# Swapping side chains on a nanobody against an NAD(P)-binding domain

The target is an NAD(P)-binding domain-containing protein from Clupeocephala.

Target sequence: MSDSIKNVAIFGATGMTGLATLPIAVAAGYNVTVLVRDPAKLPDDHKASRVVVGDVLKKDDVKKTLEGQDAVIIILGTRNDLT

Starting nanobody (each chain is numbered sequentially): EVQLLESGGGLVQPGGSLRLSCAASGRTSGIYVMGWFRQAPGKGREFVATIEWNKKTPYYGDSVKGRFTISRDNSKNTAYLQMNSLRAEDTAVYYCAAGNTWDYKDGAGKFPDYWGQGTQVTVSS

The two are predicted to dock like this:
Amino acid sequence: MSDSIKNVAIFGATGMTGLATLPIAVAAGYNVTVLVRDPAKLPDDHKASRVVVGDVLKKDDVKKTLEGQDAVIIILGTRNDLT
Amino acid sequence: EVQLLESGGGLVQPGGSLRLSCAASGRTSGIYVMGWFRQAPGKGREFVATIEWNKKTPYYGDSVKGRFTISRDNSKNTAYLQMNSLRAEDTAVYYCAAGNTWDYKDGAGKFPDYWGQGTQVTVSS
């Protein structure tokens, strides 16, 4: 792999799609960073490399989540993901 | 806004013990990690210990493993550092730190949002 994608940020990681995506991304060998509002919604055995507790609407929380990332996965597209 | 207030520093003989406290006040609901760093004269700031807030998982720097224990009391928003078997090289200003970010690769040291004023620990005869 010549593109050097190693560090990946996921927004929306505690929604239904995000909880399915996080372990897949970790299993693929990425260092995954997640932004979550409530860290208790992450499974106890999650393998994320970095957890940012905050809000996607807060600029500073987004900045922390994006620091050092090679790619971003955004899973914020439905009202069902927001419940 | 979060404020961190350290206490418990002082002068102690080699082999002795001290217990540091760090009380957090203000908008503490966003704190995910609390911990301790230290800075000896002429040296950079060194990671000492952190504890994950919602899972109570402790992490330690290599120089203090087995001698220091971090704990917390969520009802008081307070973290504690029990320092045993103190040595001269433990002499430093100890800073409480807290934030909303946990980095399992490097511990919690990269992204503290809040720092205390520091408390002096001196290990000397």
């Amino acid at each position: 792999m010549s593109d050097s994608i190693k560090n990946v940020a996921i927004f929306g990681a505690t929604g239904m799609t995000g909880l399915a995506t996080l372990p897949i991304a970790v299993a693929a060998g990425y260092n995954v960073t997640v932004l979550v509002r409530d860290p208790a919604k992450l499974p106890d055995d999650h393998k994320a490399s970095r957890v940012v507790v905050g809000d996607v609407l807060k600029k500073d929380d987004v900045k922390k989540t994006l620091e050092g990332q090679d790619a971003v996965i955004i899973i914020l597209g439905t009202r069902n993901d927001l419940t | 806004e979060v404020q961190l207030l350290e206490s418990g520093g002082g002068l102690v003989q080699p082999g002795g013990s001290l217990r540091l406290s760090c009380a957090a006040s203000g908008r503490t609901s966003g704190i995910y990690v609390m911990g301790w760093f230290r800075q000896a004269p002429g040296k950079g700031r060194e990671f000492v210990a952190t504890i994950e807030w919602n899972k109570k998982t402790p992490y330690y720097g290599d120089s203090v493993k087995g001698r220091f224990t971090i704990s917390r009391d969520n009802s008081k928003n307070t973290a504690y550092l029990q320092m045993n078997s103190l040595r001269a090289e433990d002499t430093a200003v100890y800073y409480c730190a807290a934030g909303n970010t946990w980095d399992y690769k490097d511990g919690a040291g990269k992204f503290p949002d809040y720092w205390g004023q520091g408390t002096q620990v001196t290990v000397s005869s």

All structures here are predictions, and the binding outcomes are computed from them rather than measured.

## 1. True or false: Asn54→Ser + Tyr104→Gly would boost the nanobody's affinity

Result: True, predicted affinity goes up. In CDR2, Ser54 only grazes target Pro39, where asparagine packed. In CDR3, Gly104 gives up packing on target His46 and Ser49 but keeps the backbone hydrogen bond to Ser49. Losing the ring may let the loop settle, since binder Trp102 gains packing on target Arg50 and Val51. This mutant becomes the parent.

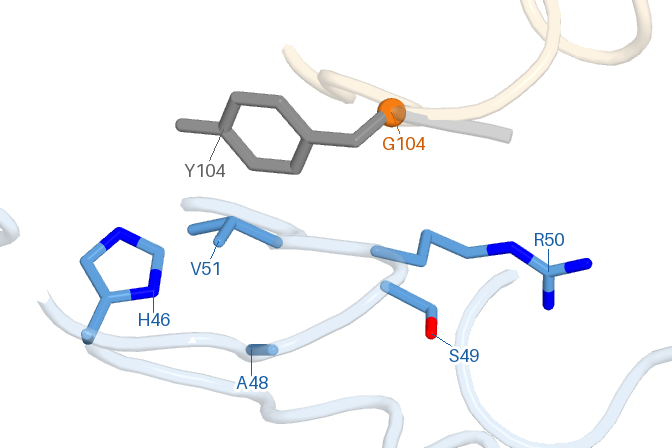
Tyr104→Gly beside target His46 and Ser49, with the old side chain gray, the new orange and the target blue. Each close-up shows one of several predicted models, with close polar atoms joined by dashes; a bond that most other predictions lack is treated as absent in the text.

## 2. Could Gly30→Ser + Lys110→Arg + Pro112→Tyr boost binding?

Result: No, predicted binding drops. Ser30 in CDR1 brushes target Val53, while Arg110 and Tyr112 in CDR3 make no lasting contact. The pose shifts and binder Trp102 loses its backbone hydrogen bond to target Val51, a plausible cost.

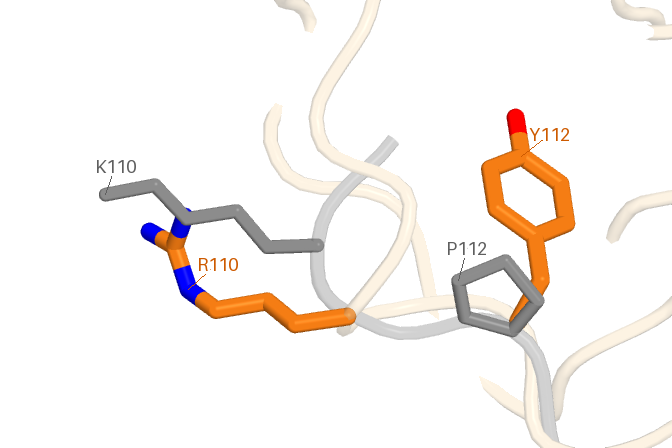
Lys110→Arg + Pro112→Tyr, with the old binder overlaid on the new pose and no target residue in range.

## 3. Does Trp102→Tyr + Ala108→Pro weaken or strengthen the association?

Result: It sharply weakens the predicted association. The parent's Trp102 lies against target Ser49, Arg50 and Val51, while Ala108 makes no steady contact. The mutant cannot be placed reliably, and either CDR3 swap could be responsible.

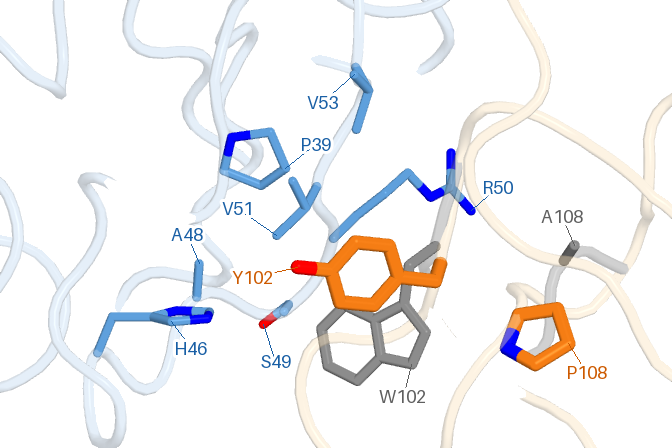
Trp102→Tyr + Ala108→Pro near target Pro39, Arg50 and Val51.

## 4. Should I prioritize Trp102→Tyr alone?

Result: Yes, predicted binding rises. The pose shifts, and the smaller ring packs on target Pro39, Val51 and Val53, a nonpolar patch suited to an aromatic. The backbone bond to Val51 holds. This implicates Pro108 in the previous mutant, perhaps through stiffening the loop. Tyr102 joins the parent.

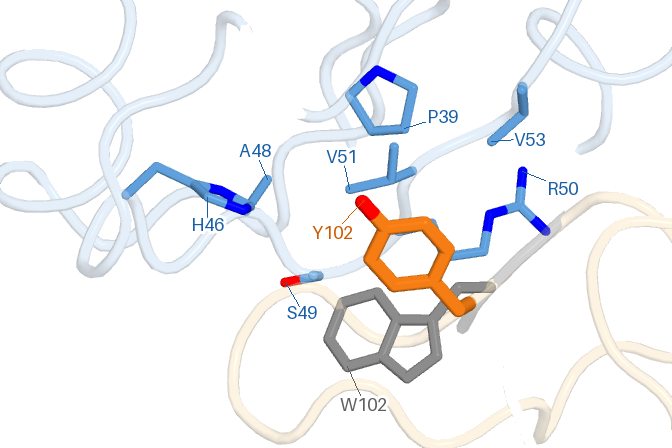
Trp102→Tyr beside target Pro39, Val51 and Val53.

## 5. Does Trp53→Arg + Thr57→Tyr favor binding or disfavor it?

Result: It strongly disfavors predicted binding, leaving no dependable pose. Neither CDR2 position steadily touches the target in the parent, so contacts offer no explanation.

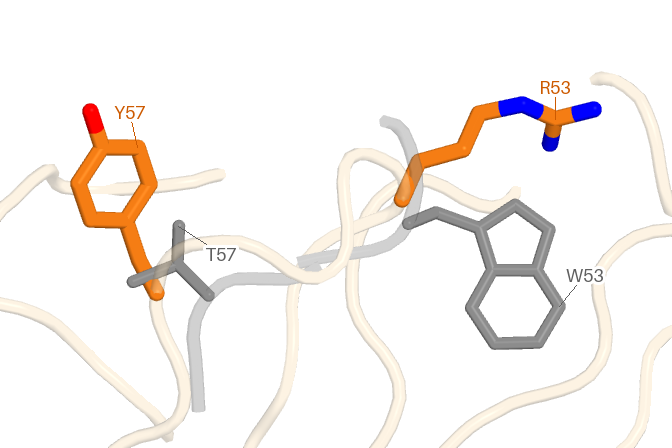
Trp53→Arg + Thr57→Tyr overlaid on the parent's pose, with no target residue in range.

## 6. True or false: Asp103→Ala + Lys105→Arg would boost affinity

Result: False, predicted affinity plunges and the pose becomes uncertain. In the parent, Asp103 skims target Ala48 and Ser49, while Lys105 packs on target Lys47 and bonds backbone to backbone with Ala48. Removing an acid near target Lys47 and Arg50 may hurt, though neither swap is tested alone.

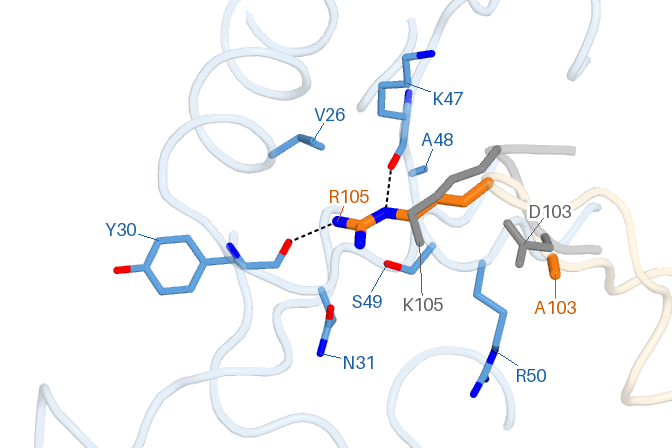
Asp103→Ala + Lys105→Arg near target Lys47, Ala48 and Arg50.

## 7. Could Gly104→Asn boost binding?

Result: No, predicted binding falls steeply. Asn104 packs and hydrogen-bonds with target His46, and its backbone bond moves from target Ala48 to Ser49. Meanwhile, binder Tyr102 loses target Pro39 and Val53. A side chain here seems to change how the loop sits, despite adding contacts.

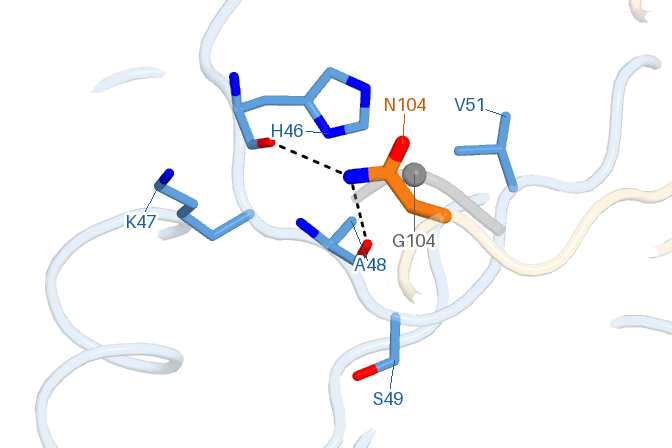
Gly104→Asn beside target His46, Ala48 and Ser49.

## 8. Does Phe111→Ser weaken or strengthen the association?

Result: It greatly weakens the predicted association. Phe111 in CDR3 packs on target Arg50, and serine makes no steady contact. Aromatic rings pair well with arginine's flat, charged end, so this is probably valuable packing to lose.

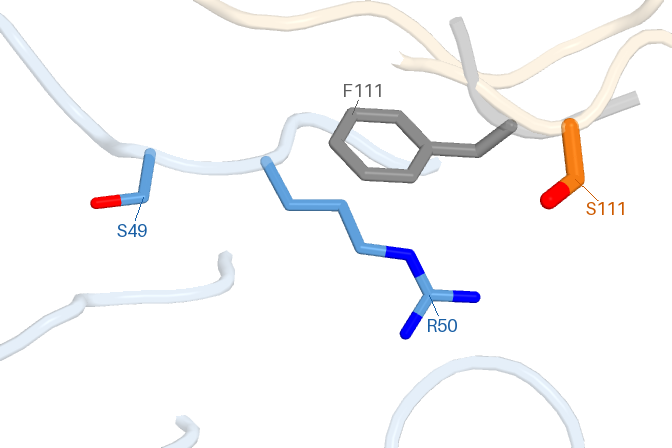
Phe111→Ser beside target Ser49 and Arg50.

## 9. Should I prioritize Thr57→Tyr + Lys110→Arg + Phe111→Tyr?

Result: Yes, predicted binding rises. Tyr111 keeps a ring on target Arg50, Tyr57 just reaches target Asp44, and Arg110 has no steady partner. These modest changes do not clearly explain the gain or single out a swap. All three enter the parent.

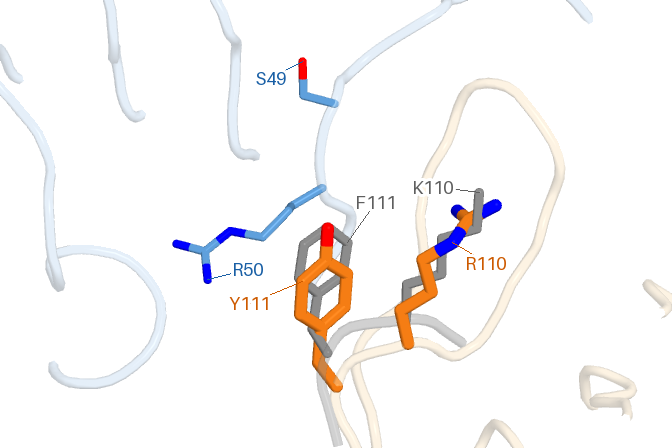
Lys110→Arg + Phe111→Tyr near target Ser49 and Arg50.

## 10. Does Trp53→Arg + Thr101→Val favor binding or disfavor it?

Result: Neither, as predicted binding stays about level. Val101 in CDR3 keeps threonine's packing on target Arg50 and adds Val52 and Lys64, while binder Arg53 stays clear of the target. The extra contact brings no net gain, so the parent stands.

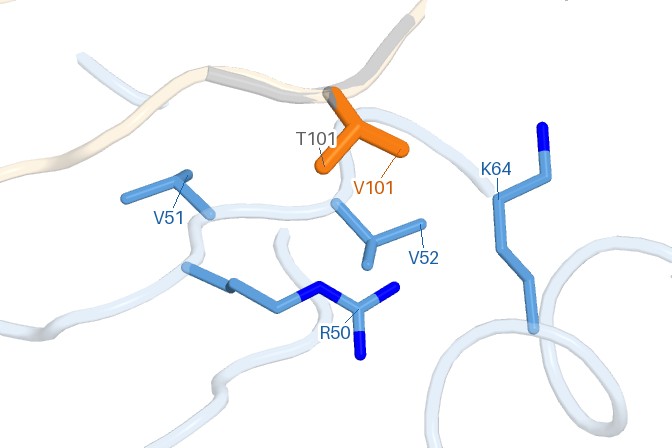
Thr101→Val among target Arg50, Val52 and Lys64.

## 11. True or false: Val33→Ala + Thr101→Val would boost affinity

Result: False, predicted affinity goes far down. Val101 makes the same contacts as in the previous mutant, but the pose shifts and binder Tyr102 leaves target Pro39, Val51 and Val53. Binder position 33 has no steady target contact either way, so its valine may support the loops from within.

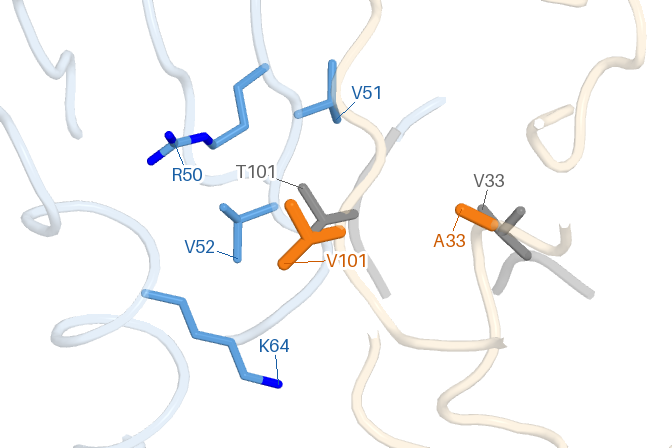
Val33→Ala + Thr101→Val, with target Arg50, Val52 and Lys64.

## 12. Could Lys55→Gly + Ala108→Pro boost binding?

Result: No, predicted binding drops heavily. Neither position holds the target before or after, yet the pose moves and binder Tyr102 again loses its packing. Glycine loosens a backbone and proline restricts it, so altered loop shape is a reasonable guess.

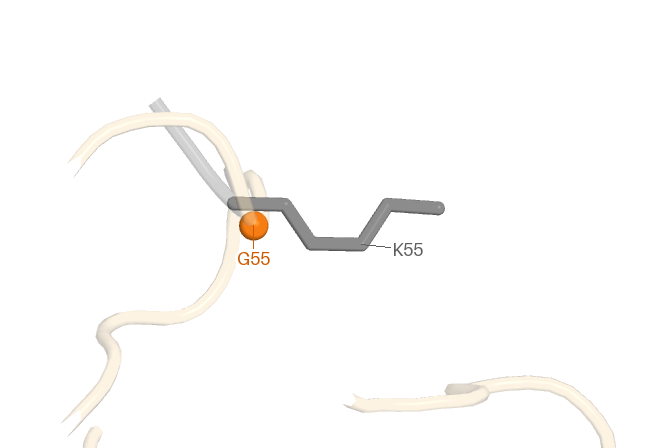
Lys55→Gly, with the old binder overlaid on the new pose and no target residue in range.

## 13. Does Thr101→Val + Gly107→Ala weaken or strengthen the association?

Result: It weakens it markedly in the prediction. Val101 packs as in earlier mutants and binder Asp103 gains a salt bridge to target Arg50, but binder Tyr102 loses its packing. Ala107 has no steady target contact, hinting that CDR3 may need glycine's flexibility there.

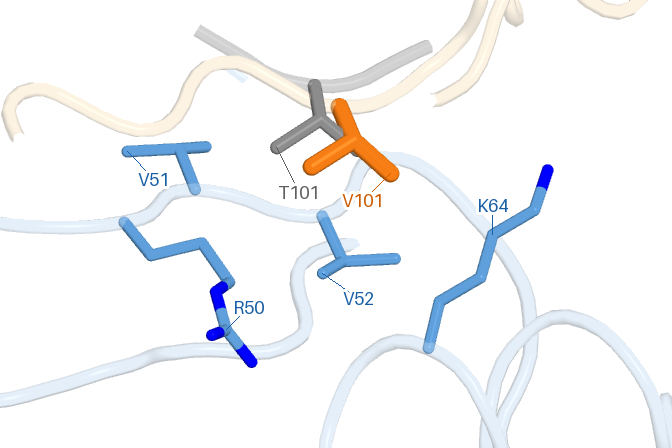
Thr101→Val beside target Arg50, Val52 and Lys64.

## 14. Should I prioritize Tyr57→Ile + Gly104→His?

Result: No, predicted binding falls a long way. Ile57 loses the light touch on target Asp44. His104 drops the backbone bond to target Ala48 and merely brushes Ser49, while binder Lys105 slips off target Lys47. This fits a preference for glycine at 104, though Ile57 may contribute.

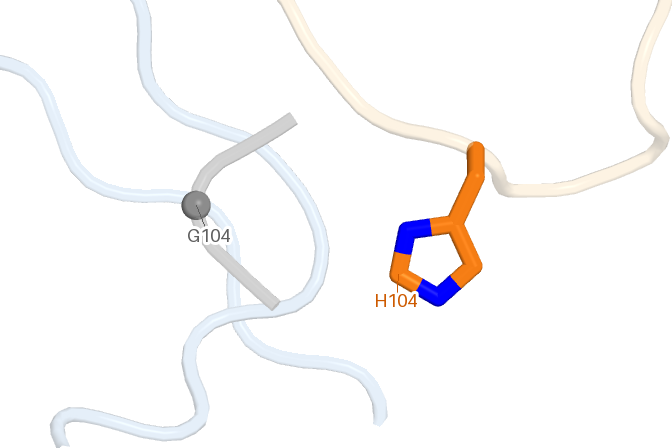
Gly104→His, with the old binder overlaid on the new pose and no target residue in range.

## 15. Does Asp103→Ser + Gly104→Ser favor binding or disfavor it?

Result: It heavily disfavors predicted binding. Ser103 gains a hydrogen bond to the backbone of target Ser49, but binder positions 104 and 105 both lose their backbone bonds to target Ala48. Even a small side chain at 104 may be too much, although the lost acid could also matter.

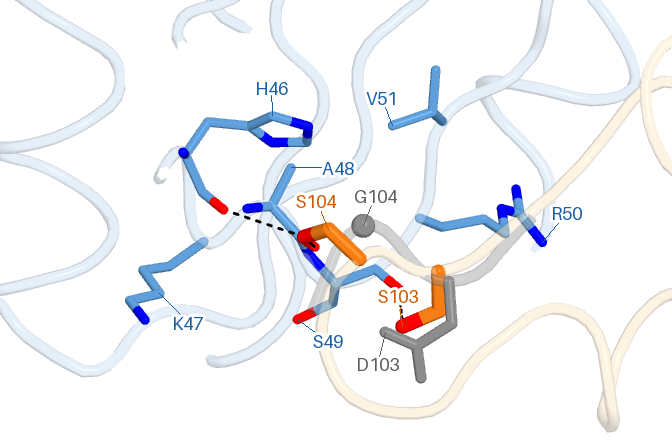
Asp103→Ser + Gly104→Ser beside target Ala48, Ser49 and Arg50.

## 16. True or false: Trp53→Arg + Pro112→Tyr would boost affinity

Result: True, predicted affinity goes up. Arg53 grazes target Pro39, and Tyr112 has no steady contact, so the benefit looks indirect. Binder Tyr32, Thr101 and Asp103 gain packing on target Val51, Val52 and Arg50, respectively. Binder Tyr102 loses its packing here too, so that loss alone cannot explain the earlier drops. Both swaps join the parent.

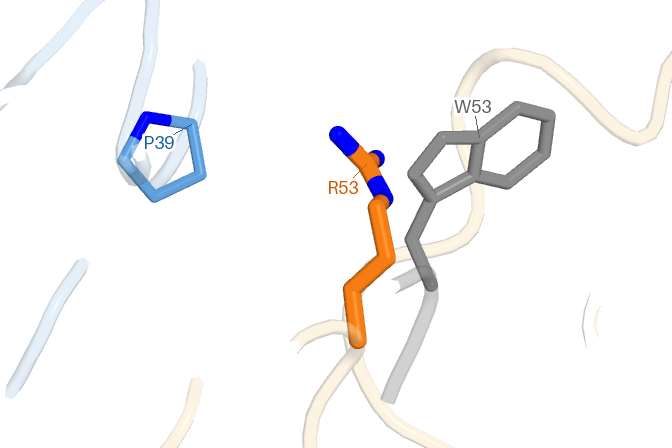
Trp53→Arg near target Pro39.

## 17. Could Tyr57→Asn + Thr101→Leu + Tyr102→Phe boost binding?

Result: No, predicted binding declines sharply. Asn57 loses the hydrogen bond that tyrosine now makes to the backbone of target Asp44. Leu101 trades target Arg50 for Lys64, while Phe102 keeps the backbone bond to target Val51. Binder Arg110 and Tyr111 also lose packing on target Glu67 and Lys64, respectively, so the cost may be spread out.

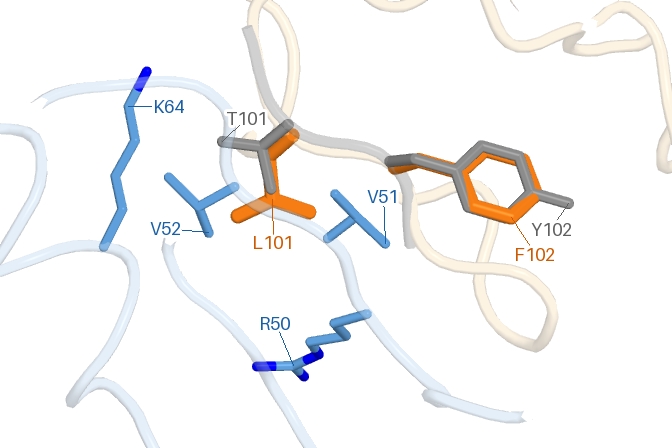
Thr101→Leu + Tyr102→Phe near target Arg50, Val51, Val52 and Lys64.

## 18. Does Tyr32→Asn + Asn100→Arg + Tyr102→Asn weaken or strengthen the association?

Result: It weakens the predicted association drastically, with no reliable pose. The parent's Tyr32 covers target Pro39, Val51 and Val53, and its Asn100 hydrogen-bonds to target Val53, Asp61 and Lys64. Removing two rings and putting a long cation near Lys64 probably disrupts the center of the interface.

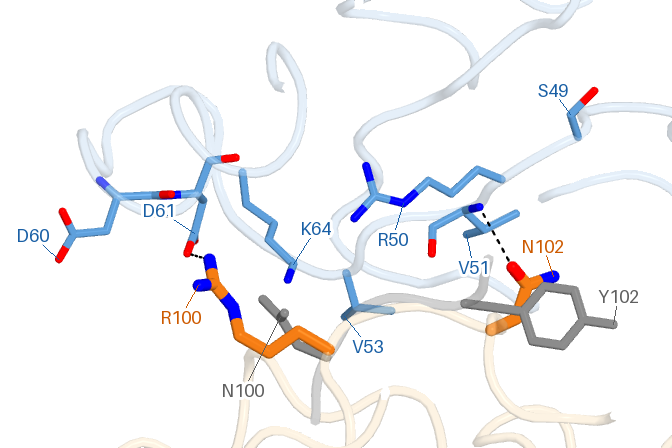
Asn100→Arg + Tyr102→Asn near target Val51, Val53, Asp61 and Lys64.

## What this target wants

The best design is mutant 16, with a confidently modelled interface and far better predicted binding than the start. It carries Trp53→Arg + Asn54→Ser + Thr57→Tyr + Trp102→Tyr + Tyr104→Gly + Lys110→Arg + Phe111→Tyr + Pro112→Tyr.

Final sequence: EVQLLESGGGLVQPGGSLRLSCAASGRTSGIYVMGWFRQAPGKGREFVATIERSKKYPYYGDSVKGRFTISRDNSKNTAYLQMNSLRAEDTAVYYCAAGNTYDGKDGAGRYYDYWGQGTQVTVSS

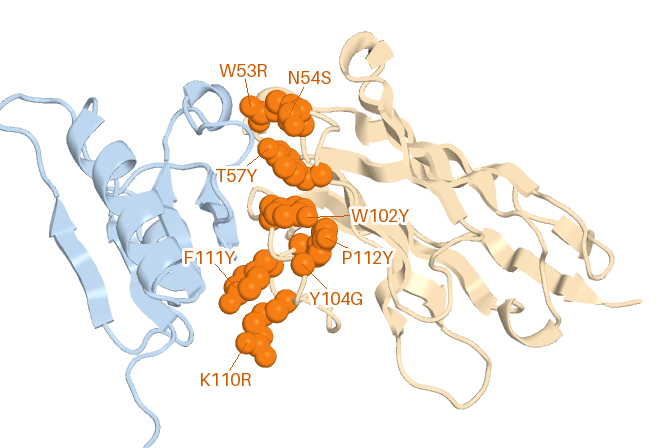
The final complex, with the target pale blue, the binder pale orange and changed side chains as orange spheres.

The predictions favor a CDR3 that runs along the target's Arg50 to Val53 strand, with binder Asn100 and Tyr102 making backbone hydrogen bonds to Val53 and Val51. They favor tyrosine over tryptophan at binder 102, glycine at 104 and an aromatic at 111, where tyrosine packs on target Arg50 and hydrogen-bonds to it and Glu67. Binder Tyr32 covers the nonpolar patch around target Pro39, and Tyr57 reaches the backbone of target Asp44.

Complementary charges ring this core, though none is tested alone. Binder Asp103 and Asp113 pair with target Arg50 and Lys64, and binder Lys56 and Arg110 with target Asp44 and Glu67.

In the binder, the predictions argue against a side chain at 104, losing the ring at 111 and proline at 108. More tentatively, they discourage replacing Val33, Asp103 or Gly107. Several swaps appear in both better and worse mutants, so each is best judged alongside its partners and its parent.